Biochemist: The target is a CheW-like domain-containing protein.

Target sequence: MASETGQPYLKYALFCKETEEEPGGQLVLKDLVDLVRLPPPATESDPGQPVLAEVDLNLVFCIGGASPGPHYLLVAIKAPGIPLEPPPPQQIDWEEGILFQRWIKVFRIPVQREGNHVAAILLDGMPLGEASFLVQFHEDAAPQV

Starting minibinder: MKELVEELLGDPIFKEEIEKFLKKVYGDDKEKHERFLRFFKENGEEYALYLLRMIEEFRKDEQ

All structures and binding effects here are computed predictions rather than measurements.

What does F36M do? Binder Phe36, in helix 3, rests against target Met126.

Structural biologist: The mutant scores far below the starting design. No reliable complex emerges, suggesting that flexible methionine cannot replace the ring's broad, rigid surface.

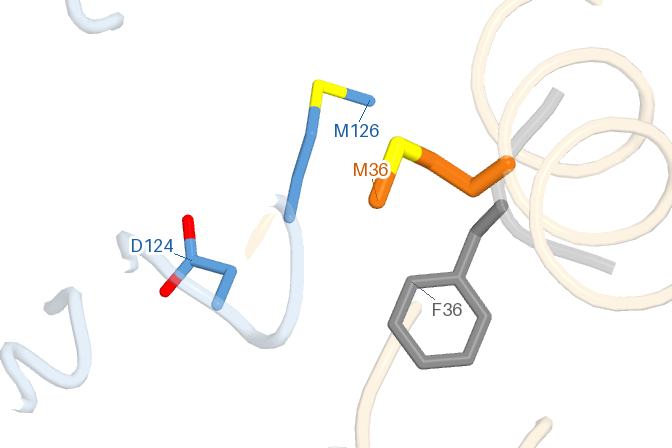
F36M near target Asp124 and Met126, with the old side chain gray, the new one orange and target residues blue. The close-ups each come from a single predicted structure, whose polar contacts are dashed; the description keeps to bonds found in a majority of the models.

Biochemist: And F39I? Binder Phe39, a turn along, touches target Met126 and Pro127.

Structural biologist: It is a much poorer predicted binder, and its placement is uncertain. Shorter, branched isoleucine probably cannot cover that nonpolar patch.

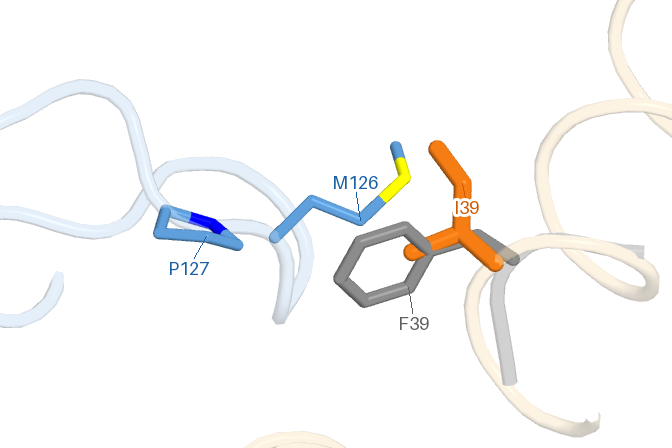
F39I overlaid on the earlier pose, with target Met126 and Pro127.

Biochemist: What about F21D/F58D? Both binder rings meet target Tyr72, and Phe21, in helix 2, also meets target Asp124.

Structural biologist: The pair underperforms badly in silico, yielding no dependable binding arrangement. Carboxylates are likely costly where rings were packed, though neither substitution can be blamed individually.

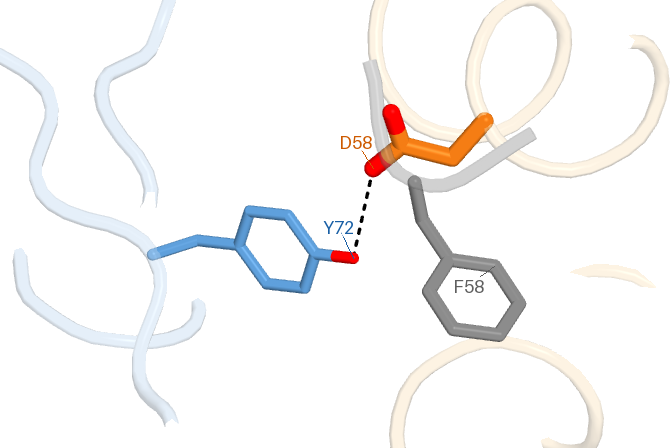
F58D beside target Tyr72.

Biochemist: How does A48G fare? Binder Ala48, in helix 3, has no consistent target contact.

Structural biologist: It scores level with the starting design, which remains the incumbent. Glycine makes no lasting contact either. Binder Leu49 and Tyr50 lose target Leu84, apparently at little cost.

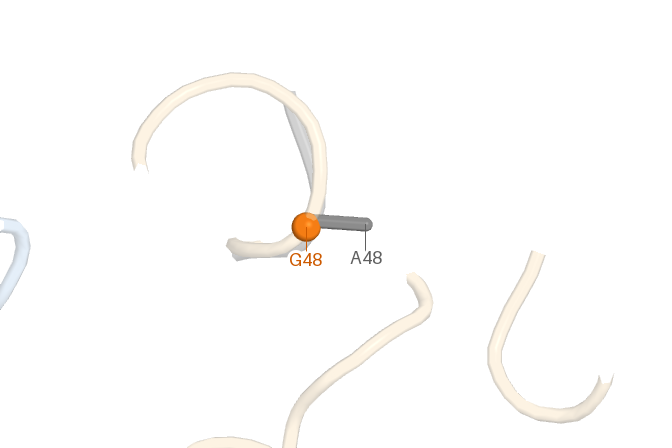
A48G, with no target residue close enough to draw.

Biochemist: And F40H/M54F, in helix 3? Binder Phe40 lies against target Gly125 and Met126, and binder Met54 against target Tyr72 and Asp124.

Structural biologist: This mutant outperforms the start in silico and becomes the incumbent. His40 hydrogen-bonds to the backbone of target Gly125. Phe54 keeps methionine's partners and adds target Leu74, Pro89, Leu122 and Gly125, while binder Lys24 gains a hydrogen bond to target Tyr72. The new phenyl ring plausibly fills a largely hydrophobic patch, but either substitution could be responsible.

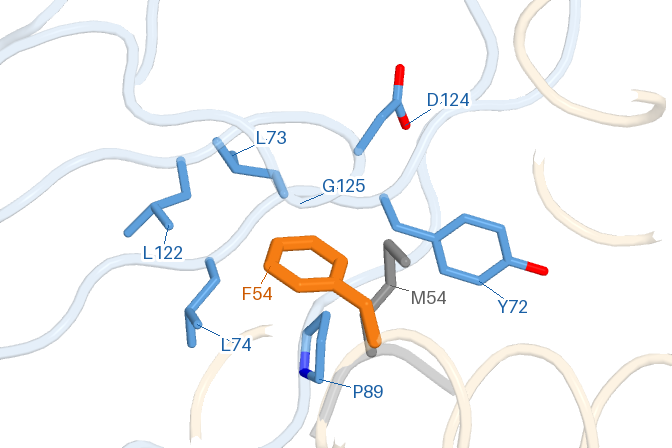
M54F among target Tyr72, Leu74, Pro89, Leu122, Asp124 and Gly125.

Biochemist: What of E17L? Binder Glu17, in helix 2, has no regular partner on the target.

Structural biologist: It is a better predicted binder and is carried forward. Leu17 also stays off the target, although binder Lys24 gains a hydrogen bond to target Gln91. The contacts offer no clear explanation; leucine may stabilize the helix.

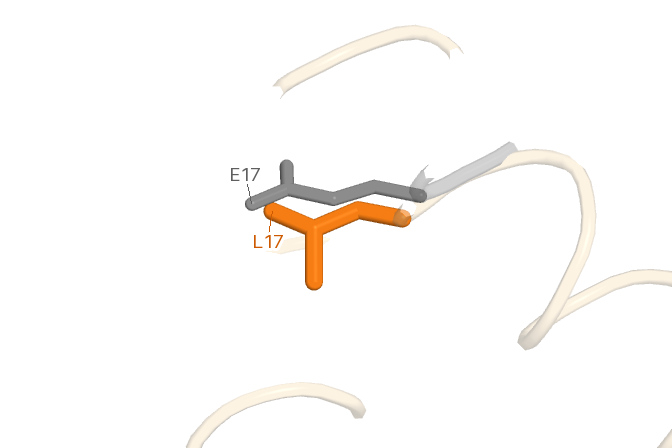
E17L, with no target residue near enough to show.

Biochemist: And F54R/E57M? Binder Phe54 covers the patch around target Leu74 and Leu122, and binder Glu57 touches target Tyr72 and Pro89.

Structural biologist: That scores far below the incumbent, and the binder cannot be placed with confidence. Burying arginine's charge among nonpolar side chains is a likely cause, though Met57 may contribute.

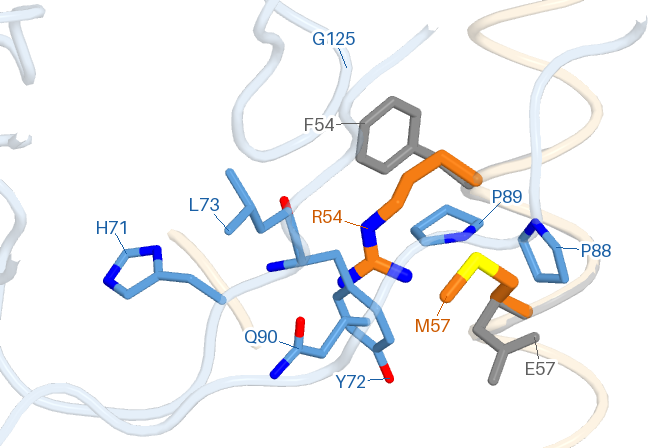
F54R/E57M overlaid on the earlier pose, near target Tyr72, Pro89 and Gly125.

Biochemist: What happens with D29L? Binder Asp29 sits in a loop and just grazes target Glu4.

Structural biologist: It underperforms heavily in silico. Leu29 finds no stable partner, and binder Lys24 loses its bond to target Gln91. Such small changes hardly explain the drop; perhaps aspartate supports the loop's shape.

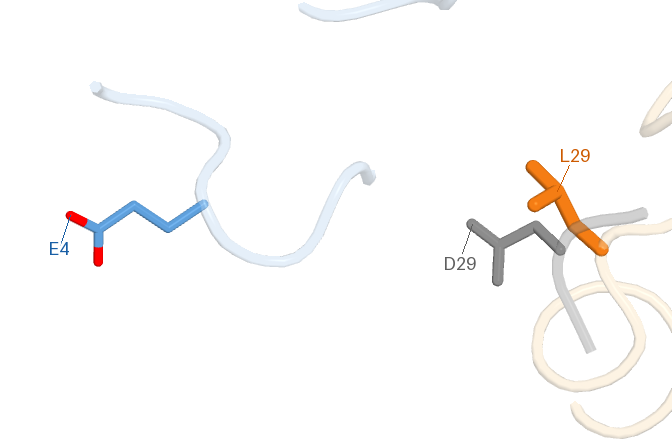
D29L near target Glu4.

Biochemist: How about Y26K/Y47M? Binder Tyr26 contacts target Asp124, and binder Tyr47 lies on target Leu122 and Pro127.

Structural biologist: It is a comparable predicted binder, so the incumbent stays. Lys26 disengages, Met47 keeps only Pro127, and hydrogen bonds to target Gly6, Gln7 and Gln91 disappear. A new salt bridge between binder Glu46 and target Lys78 may compensate.

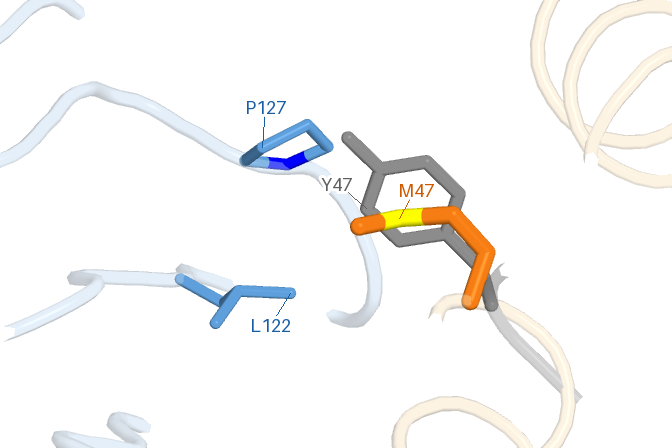
Y47M beside target Leu122 and Pro127.

Biochemist: And F58D/D61P, near the end of helix 3? Both binder residues touch target Tyr72, with Asp61 hydrogen-bonding to it.

Structural biologist: The result is a far poorer predicted binder. Neither replacement holds a target contact, binder Phe21 leaves Tyr72, and binder Lys24 loses its hydrogen bond there. Removing a ring and adding helix-breaking proline probably dismantle the enclosure around that tyrosine.

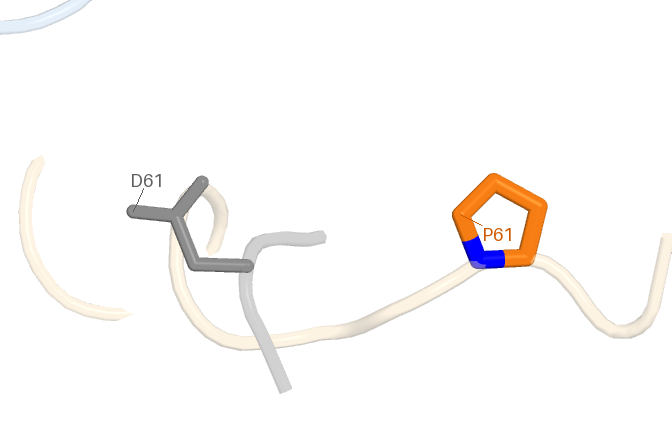
D61P, with the old binder overlaid on the new pose and no target residue within drawing range.

Biochemist: What does Y26R/E57Q do? Binder Tyr26 leans on target Asp124, and binder Glu57 on target Tyr72 and Pro89.

Structural biologist: It roughly matches the incumbent in silico and is not kept. Arg26 only brushes target Met126, while Gln57 preserves glutamate's packing, which apparently needs no negative charge.

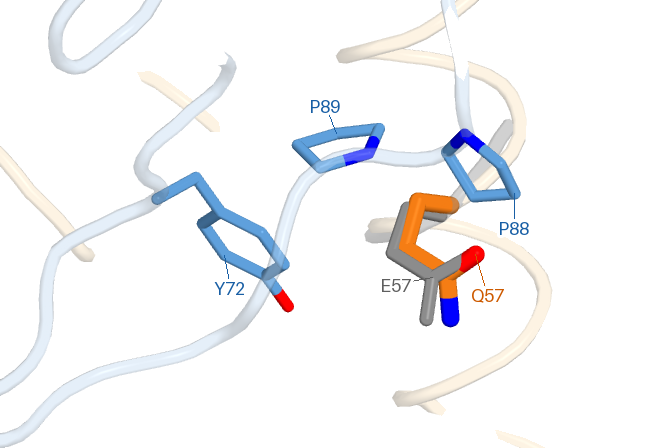
E57Q with target Tyr72, Pro88 and Pro89.

Biochemist: And H40S? Binder His40 hydrogen-bonds to the backbone of target Gly125.

Structural biologist: This mutant scores far below the incumbent. Ser40 has no persistent contact and is probably too short to reach. Binder Tyr47 bonds to that backbone instead, evidently without making up the loss.

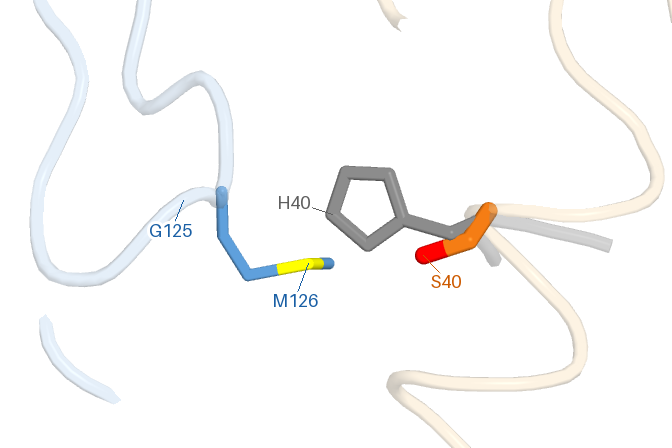
H40S near target Gly125 and Met126.

Biochemist: What about R53Y? Binder Arg53, in helix 3, forms a salt bridge with target Glu85, hydrogen-bonds to the target's Pro86 backbone, and lies against Pro86 and Pro89.

Structural biologist: It scores about the same, leaving the incumbent in place. Tyr53 packs against those same residues without the polar bonds, suggesting that they are dispensable.

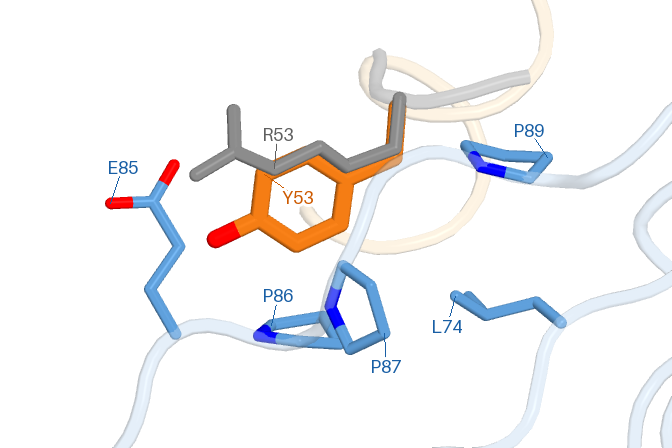
R53Y beside target Glu85, Pro86 and Pro89.

Biochemist: And V25T/Y50N? Binder Val25 touches target Tyr72 and Asp124, while binder Tyr50 spans target Leu74, Ala76, Pro86 and Leu122.

Structural biologist: In silico, it underperforms by a wide margin. Thr25 keeps only Asp124, Asn50 loses Leu74 and Ala76, and binder Lys24 leaves target Pro70 and Tyr72. Both substitutions put small polar groups against largely nonpolar surfaces, so either could be at fault.

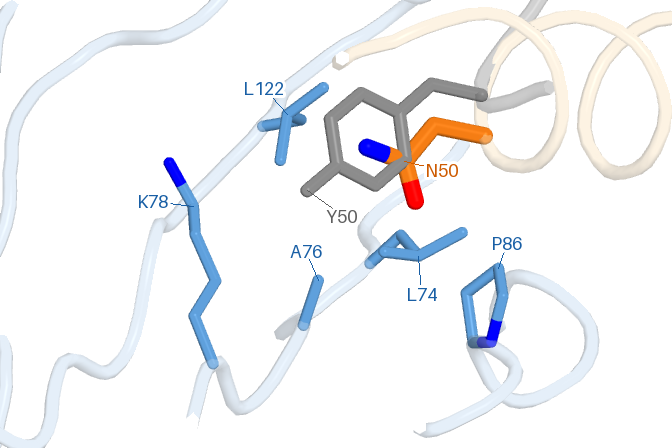
Y50N among target Leu74, Ala76, Lys78, Pro86 and Leu122.

Biochemist: How does K24L fare? Binder Lys24, in helix 2, contacts target Pro70 and hydrogen-bonds to target Tyr72 and Gln91.

Structural biologist: It scores on a par with the incumbent, which is retained. Leu24 touches only Pro70, so lysine's hydrogen bonds seem to add little, perhaps because water competes for them.

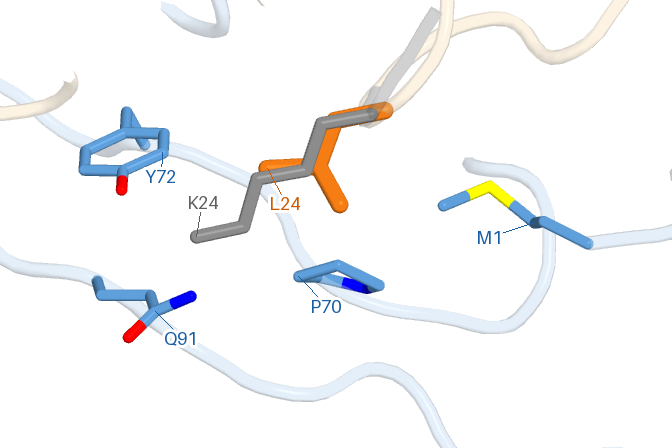
K24L near target Pro70, Tyr72 and Gln91.

Biochemist: And R53A/E57Q? Binder Arg53 engages target Glu85, Pro86 and Pro89, and binder Glu57 meets target Tyr72 and Pro89.

Structural biologist: This mutant scores above the incumbent and replaces it. Ala53 touches only Pro89, Gln57 keeps glutamate's partners, and binder Lys32 gains packing against target Gln7. The contacts do not readily explain the gain. Helix-friendly alanine and neutral glutamine may avoid the cost of stripping water from charges, but neither substitution appears alone.

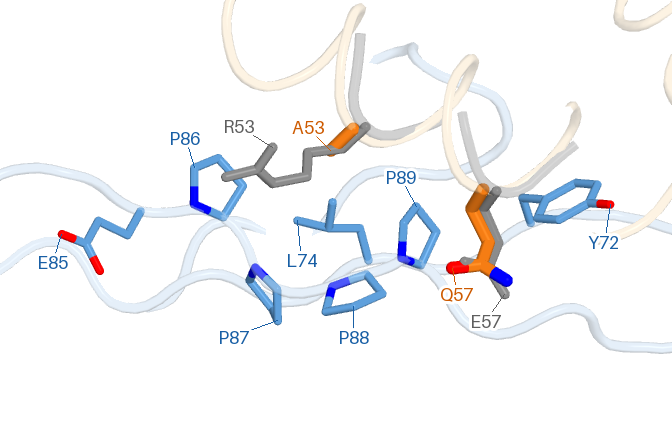
R53A/E57Q with target Tyr72, Glu85, Pro86 and Pro89.

Biochemist: Which design is best overall?

Structural biologist: The one carrying E17L/F40H/R53A/M54F/E57Q. It is a far better predicted binder than the start, with a confidently modelled interface.

Its sequence: MKELVEELLGDPIFKELIEKFLKKVYGDDKEKHERFLRFHKENGEEYALYLLAFIEQFRKDEQ

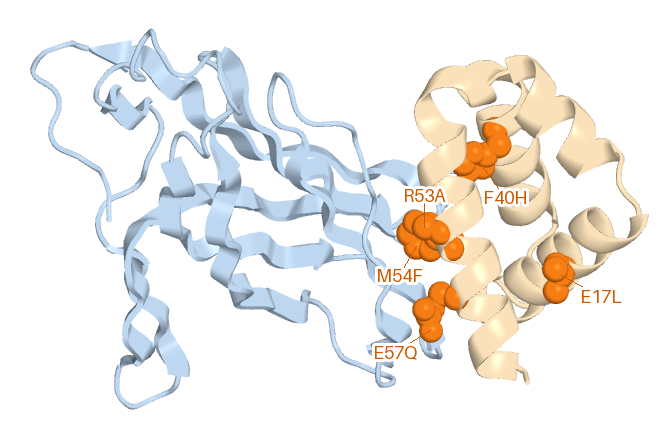
The whole final complex, with the target pale blue, the binder pale orange and side chains that differ from the start as orange spheres.

Biochemist: What does this target want from a binder?

Structural biologist: The predictions favor aromatic rings over its nonpolar patches. The clearest cases are binder Phe36 and Phe39 against target Met126, where methionine and isoleucine, respectively, fall well short. Paired substitutions also point to binder Tyr50 and Phe54 over target Leu74 and Leu122, and to binder Phe21, Val25 and Phe58 around target Tyr72. Binder position 40 favors histidine, which reaches the target's Gly125 backbone, over serine.

Polar contacts from binder positions 24, 26 and 53 look replaceable, and uncharged Ala53 and Gln57 are favored together. Away from the main interface, the predictions prefer binder Leu17 and the loop residue Asp29. They disfavor designs that trade the central rings for charged or small polar side chains, including one that also puts proline into helix 3.